The target was dephospho-CoA kinase from Bdellovibrionota, the enzyme that completes the synthesis of coenzyme A. Its sequence, possibly just one domain of the protein, was: MKLKNKFNRVEPERRLYKLDIPVIGLTGGIATGKSTVSKILKDKGLAIVDADKLVKEIYALPGTLAFIGREFPDVMQDGVIQFQLLRQKVFSDKTVKATIENLIYQQLPQTFQKAFEKLDRPKLLVYDVPLLFEKNLQDYCDVNVLVYAPRKIQRARLITRDGHVESMADNILDQQMDIEDKKLKAEFIIDNSGTEAELSEEINQFLRQVTE

The starting design was a three-helix minibinder of 94 residues: SDLFELVFELIAEMFELFDRFPGSDDPDEFREELIELFEMVMQLFEQMEKELERNGGGNSEELRKVREYRRQVEKLFKVLMKMFEEEVEERKRQ

Predicted starting complex, target first:
Amino acid sequence: MKLKNKFNRVEPERRLYKLDIPVIGLTGGIATGKSTVSKILKDKGLAIVDADKLVKEIYALPGTLAFIGREFPDVMQDGVIQFQLLRQKVFSDKTVKATIENLIYQQLPQTFQKAFEKLDRPKLLVYDVPLLFEKNLQDYCDVNVLVYAPRKIQRARLITRDGHVESMADNILDQQMDIEDKKLKAEFIIDNSGTEAELSEEINQFLRQVTE
Amino acid sequence: SDLFELVFELIAEMFELFDRFPGSDDPDEFREELIELFEMVMQLFEQMEKELERNGGGNSEELRKVREYRRQVEKLFKVLMKMFEEEVEERKRQ
Repeated sequence: MKLKNKFNRVEPERRLYKLDIPVIGLTGGIATGKSTVSKILKDKGLAIVDADKLVKEIYALPGTLAFIGREFPDVMQDGVIQFQLLRQKVFSDKTVKATIENLIYQQLPQTFQKAFEKLDRPKLLVYDVPLLFEKNLQDYCDVNVLVYAPRKIQRARLITRDGHVESMADNILDQQMDIEDKKLKAEFIIDNSGTEAELSEEINQFLRQVTE
Repeated sequence: SDLFELVFELIAEMFELFDRFPGSDDPDEFREELIELFEMVMQLFEQMEKELERNGGGNSEELRKVREYRRQVEKLFKVLMKMFEEEVEERKRQ
């Protein structure tokens, strides 16, 4: 499956991870169902790399453990990172946040390369990244697609059967860019506010528009 | 800074993890991540409750709010865990 030439807009030296193949940035919002779309795209034969999985792999590296243990010994207990303490430290101190982000950023190219080498030489990559717009990654992708649901639907999907999450729902949604702001930034929308059949048609329409 | 904001950030991550679950080839990995996030949130709630009890005597409006949110997250975790366990069982049949 190939991207249509008119959408192959980013030169390799500026593309995400300097890839020689075009990249679709796939993103969504909280409770918009992005992973359902990602699974359907994968089942249709698209190669996908999950950005959150790469970050998890970086935290598992022995060098990462050694660095954090040396630089932030107060988040260590019995030789293990106490991630609750690390998360609090990152949250409360911009210098610590910058240090951890730089560590992750320095390791991403190699970690990505290992994941990419497991793929069967794809002609098109889907990069699955929840915070695509929040991290300003859109300019590194040839096409950016948003799995969309209006905020009312996002809120409804956060509510449990007993409704207890309802009192926190807006605070949770506010942790990311508002979905309507994401909609203004994406070139393509996959609307997931309806039925499974409607979602399937939204995905097929997207692929017909951007792939050959 | 306000630990409520960190709690909301972690809950948002639980929902992002839940959203990734149907597309995952490794549901056990996502289950372990969900457990880790839940435990972090519970540790933060415990920290907040202890601080509020020490400073306010255990009956403040904010302490009541923390306890309410803790119950909501516990119910959310049970729902998400049930969904992960059902998917794990389904994949074993395949």

The site on the target took in a stretch from Ile30 to Ser35, a helical patch carrying Gln84, Arg87, Gln88 and Phe91, and a run of helix and loop from Leu158 to Gln176. All structures and outcomes here came from computational prediction, not measurement, and real binding may differ. Each round applied substitutions to the incumbent, the best binder up to that point.

Round one tried D2M+Q43E. The binder's Asp2 grazed the target's Phe91, and its Gln43 lay against Gln84. Should these changes be made, the prediction ran, recognition of the target would continue about unaltered, so the starting design stayed. Met2 settled onto Phe91, while Glu43 only brushed Gln88 and polar links to the target's Asp50 and Gln88 disappeared. Gains and losses may have cancelled.

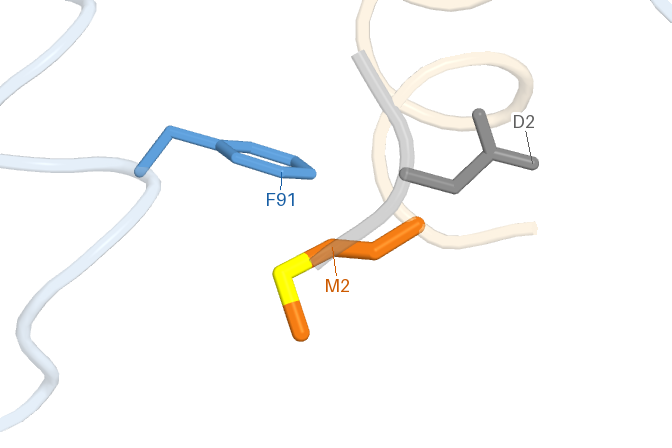
D2M beside the target's Phe91, with the old side chain in gray, the new one in orange and target residues in blue. The close-ups each come from a single predicted structure, whose polar contacts are dashed; the description keeps to bonds found in a majority of the models.

Round two brought P22W+L44H. The binder's Pro22 skimmed the target's Lys39, and Leu44 rested on Gln88. In terms of predicted binding, this was a step backward from the incumbent. Trp22 gained nothing from its bulk, His44 had no stable partner, and the binder's Leu6 also left Gln88. A polar ring probably covered this patch less well than leucine.

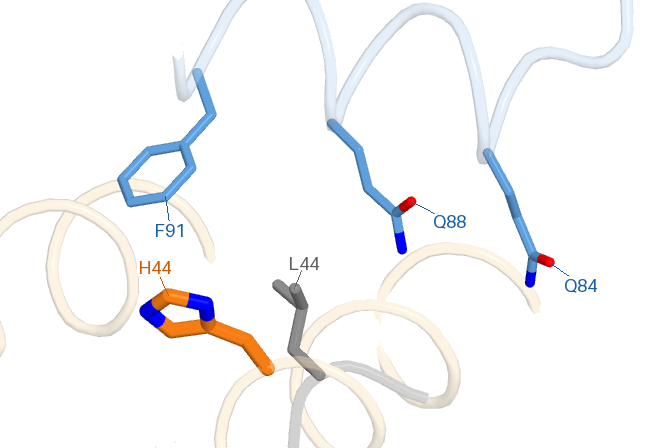
L44H with the target's Gln84, Gln88 and Phe91.

Next came P22E+Q72E. Pro22 still sat at the fringe near the target's Lys39, while the binder's Gln72 lay across His164, Val165 and Met168, hydrogen-bonding to Ser167 and the His164 backbone. With this pair, the design ranked above the incumbent as a predicted binder and replaced it. Glu72 kept Ser167, Val165 and Met168, and Glu22 lightly touched Ser35 and Lys39. A carboxylate accepts hydrogen bonds well from serine and is attracted to lysine, so either substitution could have helped.

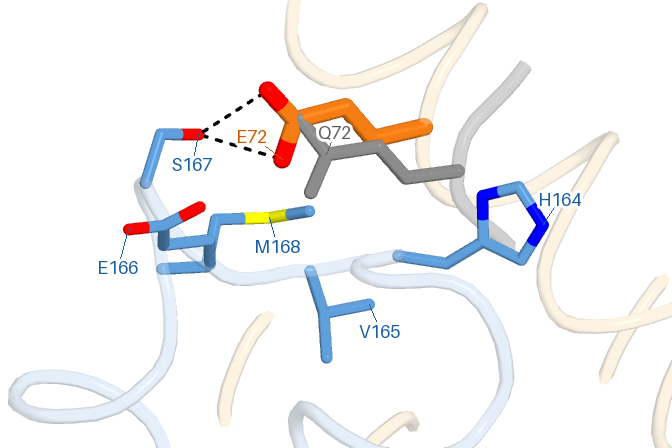
Q72E against the target's His164 through Met168.

Round four tested F8Y+K75E. The binder's Phe8 nestled against the target's Met168, Asn171 and Gln175, and Lys75 leaned on His164. The pair was worth a look because it was predicted to impair binding. Tyr8 added contact with Ile172 and a hydrogen bond to Asn171, Glu75 stayed on His164, and the binder's Glu72 lost Met168. The contacts did not clearly explain the decline.

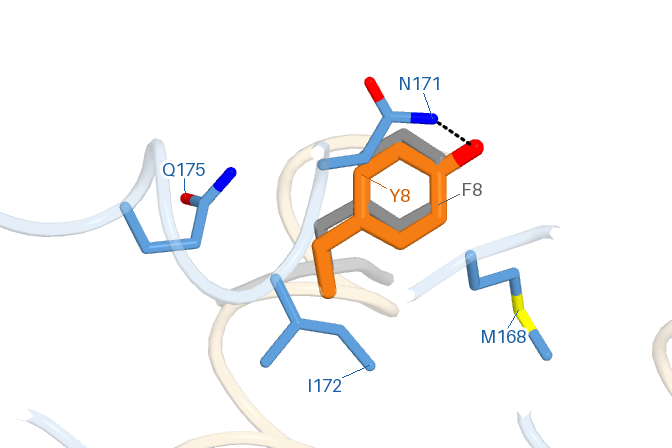
F8Y among the target's Met168, Asn171, Ile172 and Gln175.

In round five, M40Y+L76I replaced a methionine lying on the target's Phe83 and Gln84 and a leucine on its Val165. Against the target, this made for a worse binder in the model. Tyr40 reached Arg87 and hydrogen-bonded to the Gln88 backbone, and Ile76 added His164. However, the binder's Leu6 and Leu10 lost Gln88 and Arg87, suggesting that the rigid ring crowded its neighbors.

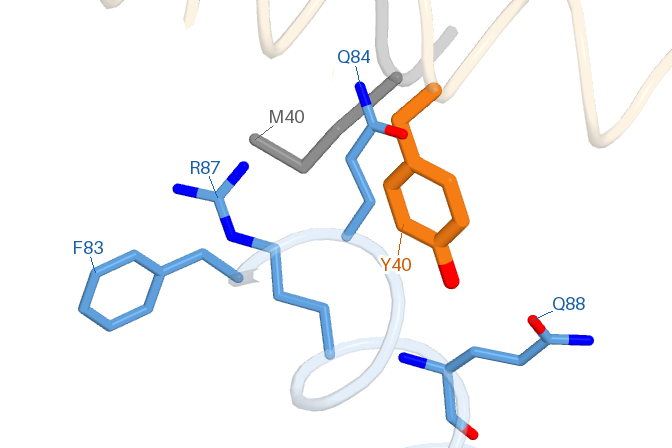
M40Y with the target's Phe83, Gln84, Arg87 and Gln88.

Round six combined Y69Q+V73A. The binder's Tyr69 covered the target's Ser167 and Met168, and Val73 also met Met168. Swapped into the incumbent, the changes sharply impaired predicted binding. Both new residues made only glancing contact, and distant hydrogen bonds to the target's Ser35 and Gln175 vanished. Stripping nonpolar surface from around Met168 likely loosened the whole fit.

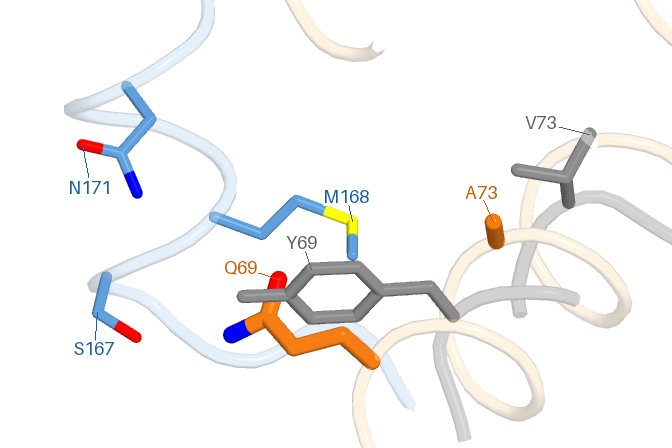
Y69Q and V73A near the target's Ser167, Met168 and Asn171.

Round seven altered the first helix with L3N+F8E+E13A+D19K. The binder's Leu3 brushed the target's Phe91, Phe8 sat by Met168, Glu13 formed a salt bridge with Arg87, and Asp19 hydrogen-bonded to Ser35. Were these made, recognition would be expected to deteriorate severely. The model could no longer place the binder reliably. Putting a charge at a nonpolar contact, removing a salt bridge and reversing another charge were all plausible causes.

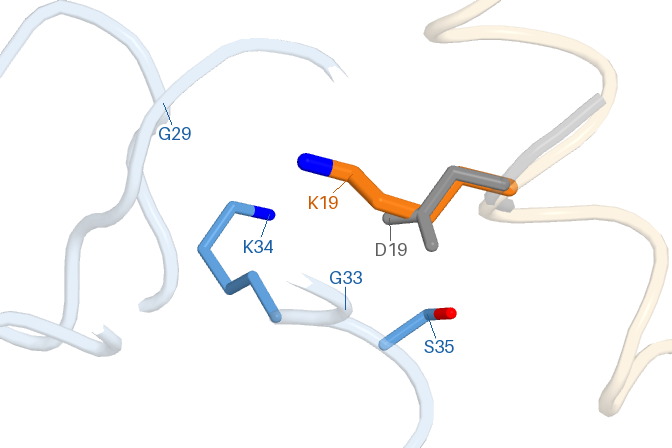
D19K, with the variant laid onto the earlier design's pose, near the target's Gly29, Gly33, Lys34 and Ser35.

Round eight tried L10M+V79T, where the binder's Leu10 lay along the target's Arg87 and Val79 against His164. For predicted binding, it was neither a clear gain nor a clear loss, and the incumbent stayed. Met10 kept Arg87, while Thr79 shifted to Asp162. Similar-sized side chains seemed acceptable at both positions.

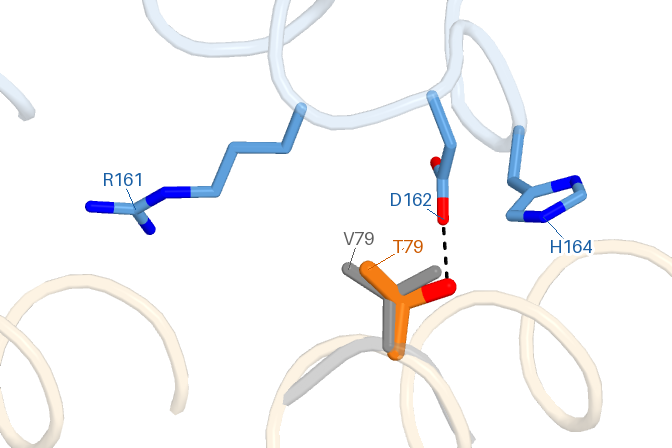
V79T beside the target's Arg161, Asp162 and His164.

A12G+G23D followed. The binder's Ala12 touched the target's Gln175, and Gly23 just reached Ser35. With these substitutions, the design likely ranked below the incumbent as a binder. Gly12 only skimmed Ile30 and Ile172, Asp23 found no lasting partner, and the binder's Asp19 lost part of its hold on Ser35. Glycine offers no side chain and tends to destabilize helices, which may have contributed.

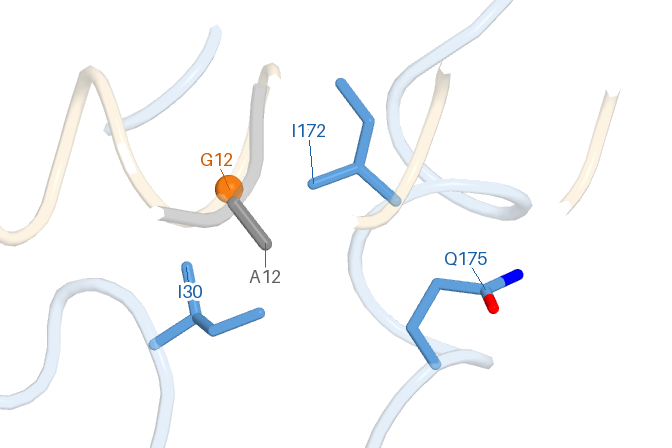
A12G with the target's Ile30, Ile172 and Gln175.

Round ten paired R20S+Y69Q. The binder's Arg20 lay against the target's Asp52, and Tyr69 against Ser167 and Met168. This one was notable for a large drop in predicted binding. Ser20 and Gln69 made faint contact with Ser35 and Met168 respectively, and the binder's Asp19 lost most of its links to Ser35. A second steep fall with Y69Q cast suspicion on it, though losing a positive charge beside Asp52 could also have mattered.

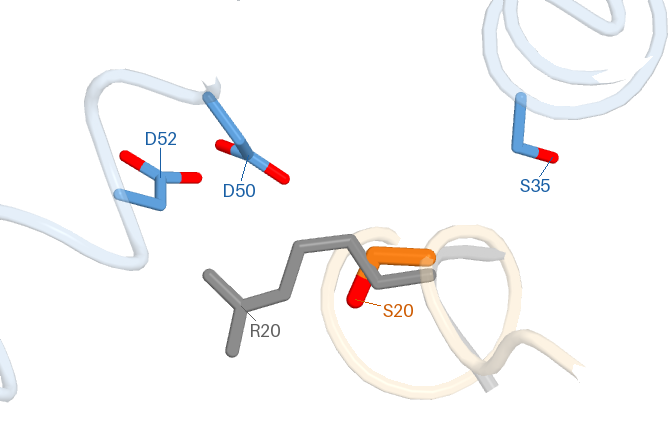
R20S near the target's Ser35, Asp50 and Asp52.

Round eleven introduced A12L+F15L+D19E+L80K. The binder's Ala12 met the target's Gln175, Phe15 lay on Leu158 and Val165, Asp19 held Ser35, and Leu80 had no regular partner. Together they made for a better predicted binder, which became the incumbent. Leu12 reached Ile30, Ile172, Gln175 and Gln176, and Leu15 joined it on both isoleucines. Glu19 hydrogen-bonded to the Ala31 backbone while its own backbone held Ser35, and Lys80 approached Asp162. The leucines plausibly built a snugger hydrophobic cluster, though no substitution could be credited alone.

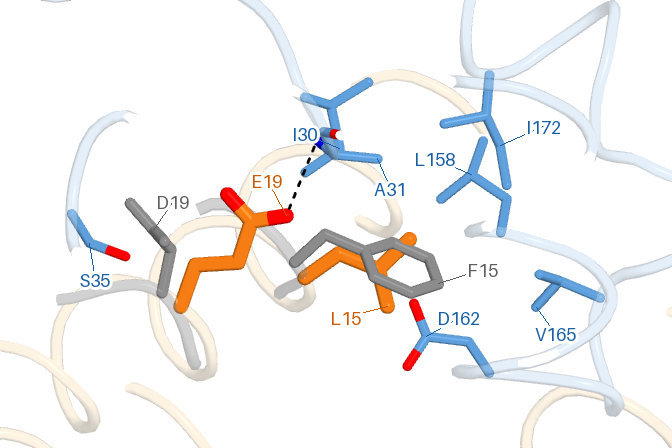
D19E and F15L amid the target's Ile30, Ala31, Ser35, Leu158, Asp162, Val165 and Ile172.

Round twelve tested D2A+E72W. The binder's Asp2 now rested on the target's Phe91, while Glu72 touched His164 and Met168 and hydrogen-bonded to Ser167. Introduced into the incumbent, the pair greatly weakened computed binding. Ala2 hardly reached Phe91. Trp72 lay on Val165 and Met168 without the Ser167 bond, which passed to the binder's Tyr69, and Lys75 and Leu76 lost His164 and Val165. The large indole may have pushed that target loop away.

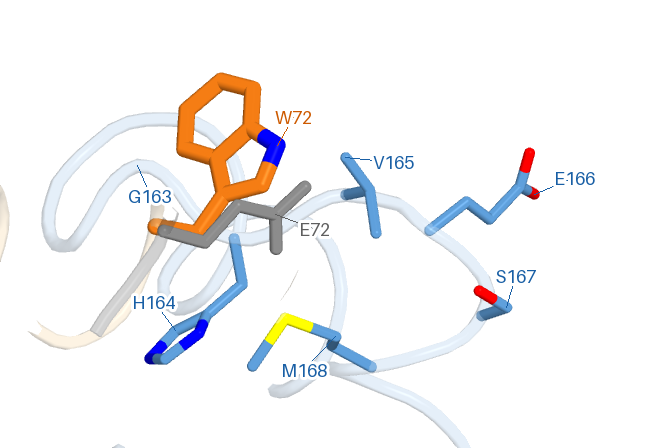
E72W against the target's Gly163 through Met168.

Then came E5N+L6F. The binder's Glu5 and Leu6 both touched the target's Phe91, and Leu6 also met Gln88. Should both be made, the model indicated, recognition would improve, and so they were carried forward. Phe6 spanned Arg87, Gln88 and Phe91, while Asn5 only grazed Gln175. An aromatic ring suits both phenylalanine and arginine as neighbors, making Phe6 the likelier contributor, although it was not tested alone.

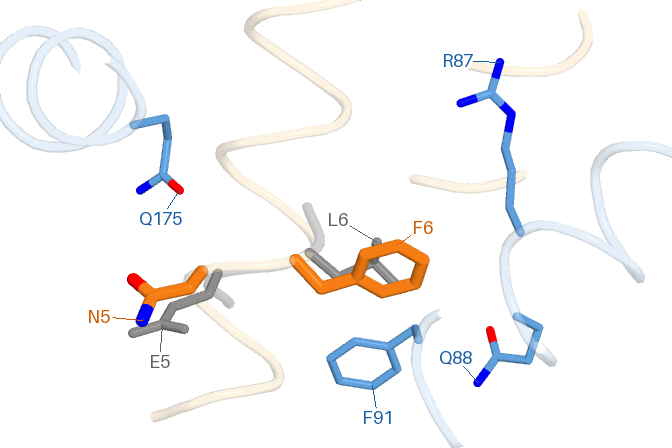
L6F and E5N with the target's Arg87, Gln88, Phe91 and Gln175.

Round fourteen combined E19Q+E36N+Y69V+K75Y. The binder's Glu19 bonded to the target's Ala31 and Ser35, the Glu36 backbone bonded to Gln84, Tyr69 covered Ser167 and Met168, and Lys75 met His164. In predicted binding, this was a long step backward. No dependable placement emerged, so there were no new contacts to read. Losing the charge at 19 or the tyrosine at 69 would fit earlier rounds.

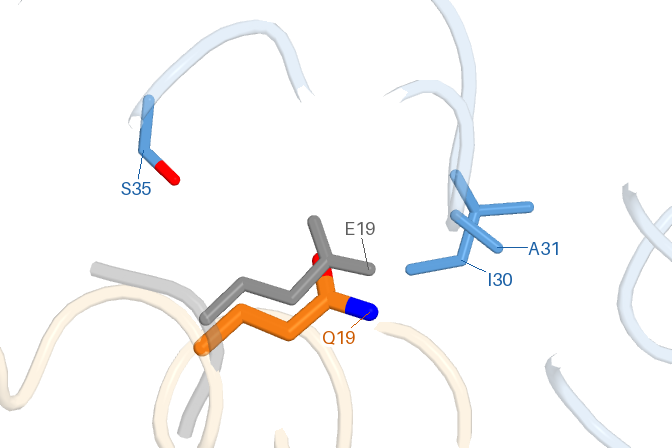
E19Q near the target's Ile30, Ala31 and Ser35.

Round fifteen tried L10Q+V73M. The binder's Leu10 by now only brushed the target's Arg87, and Val73 sat against Met168. With these, the design was expected to rank alongside the incumbent, which was kept. Gln10 hydrogen-bonded to Arg87, but Met73 had less contact with Met168 and the binder's Glu72 lost Val165, perhaps an even trade.

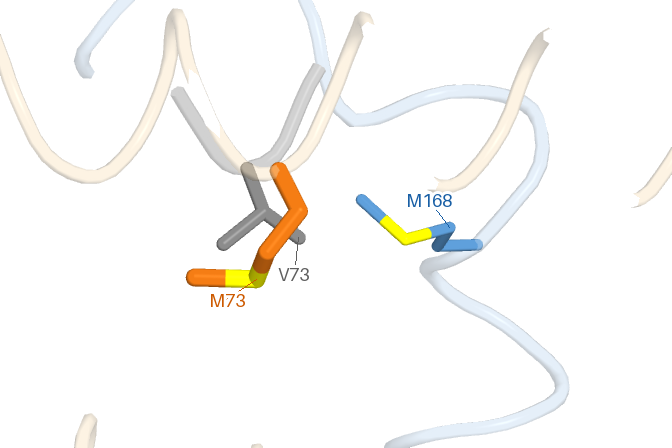
V73M beside the target's Met168.

In round sixteen, E13I+L76W replaced the glutamate paired with the target's Arg87 and the leucine on its Asp162 and Val165. The pair was instructive because it lowered predicted binding. Ile13 could form no salt bridge, Trp76 lay on His164 and Val165, and the binder's Leu12 and Leu15 lost Ile172 and Ile30 respectively. Both the missing charge pair and the disturbed cluster were plausible costs.

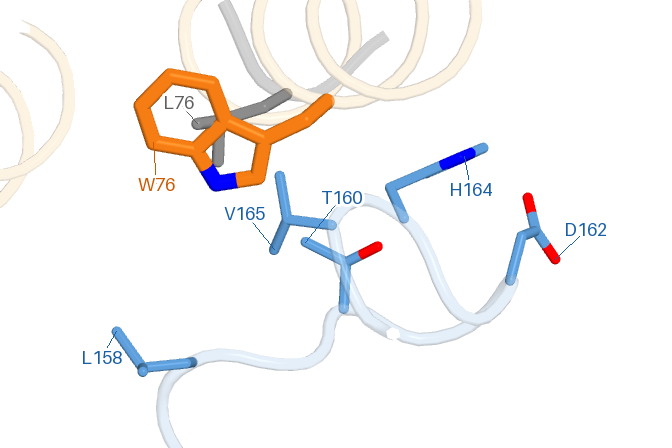
L76W with the target's Leu158, Thr160, Asp162, His164 and Val165.

Round seventeen tested N5Q+Y69F. The binder's Asn5 skimmed the target's Gln175, and Tyr69 lay over Ser167 and Met168. Against the target, this made for a far worse binder in the prediction. Gln5 gained a hydrogen bond to Gln175, but Phe69 kept only Met168, and the binder's Leu15 and Leu76 slipped off Ile30 and Val165. Every variant lacking Tyr69 had fallen steeply, suggesting that ring and hydroxyl both mattered, although it was never changed alone.

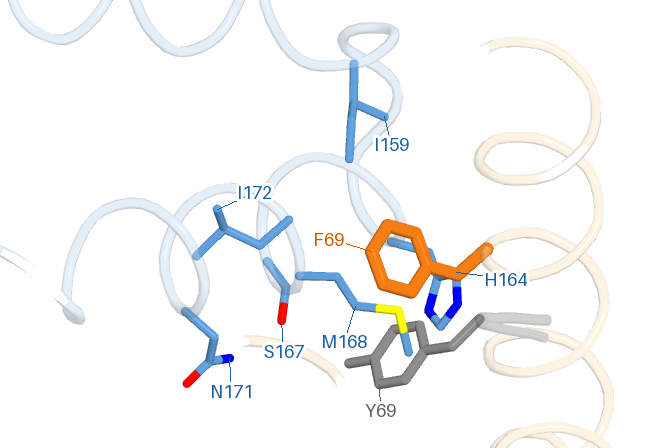
Y69F among the target's Ile159, His164, Ser167, Met168, Asn171 and Ile172.

The best design overall came from round thirteen and carried E5N+L6F+A12L+F15L+D19E+P22E+Q72E+L80K. It was predicted to bind far better than the start, with a confidently modelled interface. Its sequence was: SDLFNFVFELILEMLELFERFEGSDDPDEFREELIELFEMVMQLFEQMEKELERNGGGNSEELRKVREYRREVEKLFKVKMKMFEEEVEERKRQ

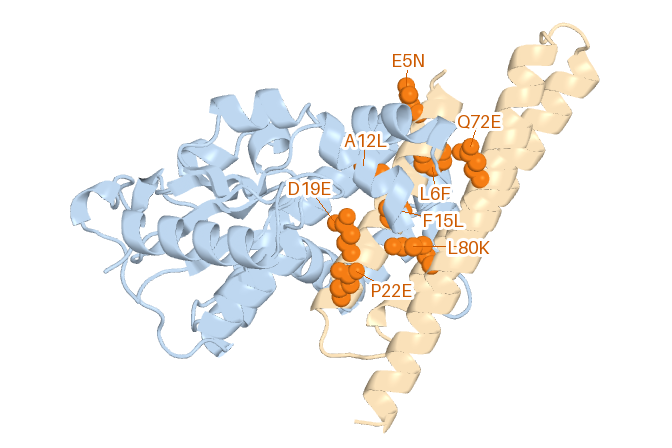
The whole final complex, with the target in pale blue, the binder in pale orange and side chains that differ from the start as orange spheres.

The predictions favored a nonpolar center on the binder's first helix: Leu12 and Leu15 against the target's Ile30 and Ile172, Phe8 and Ile11 against Met168, and Phe6 across Arg87, Gln88 and Phe91. On the third helix they favored Tyr69 and Glu72 at the target's Ser167 and Met168, with Leu76 on Val165. Around these sat matched polar partners: an acid at binder position 19 near Ala31 and Ser35, Glu13 with Arg87, Arg20 with Asp50 and Asp52, and Lys80 with Asp162. Binder position 10 appeared tolerant.

Since substitutions always came in groups, the warnings are inferences too. The predictions argued against replacing Tyr69, dropping the acids at 13 or 19, shrinking position 12, putting a polar residue at 44, or placing bulky rings at 40, 72 or 76. A new hydrogen bond was no guarantee of better predicted binding, especially when existing contacts were lost along the way.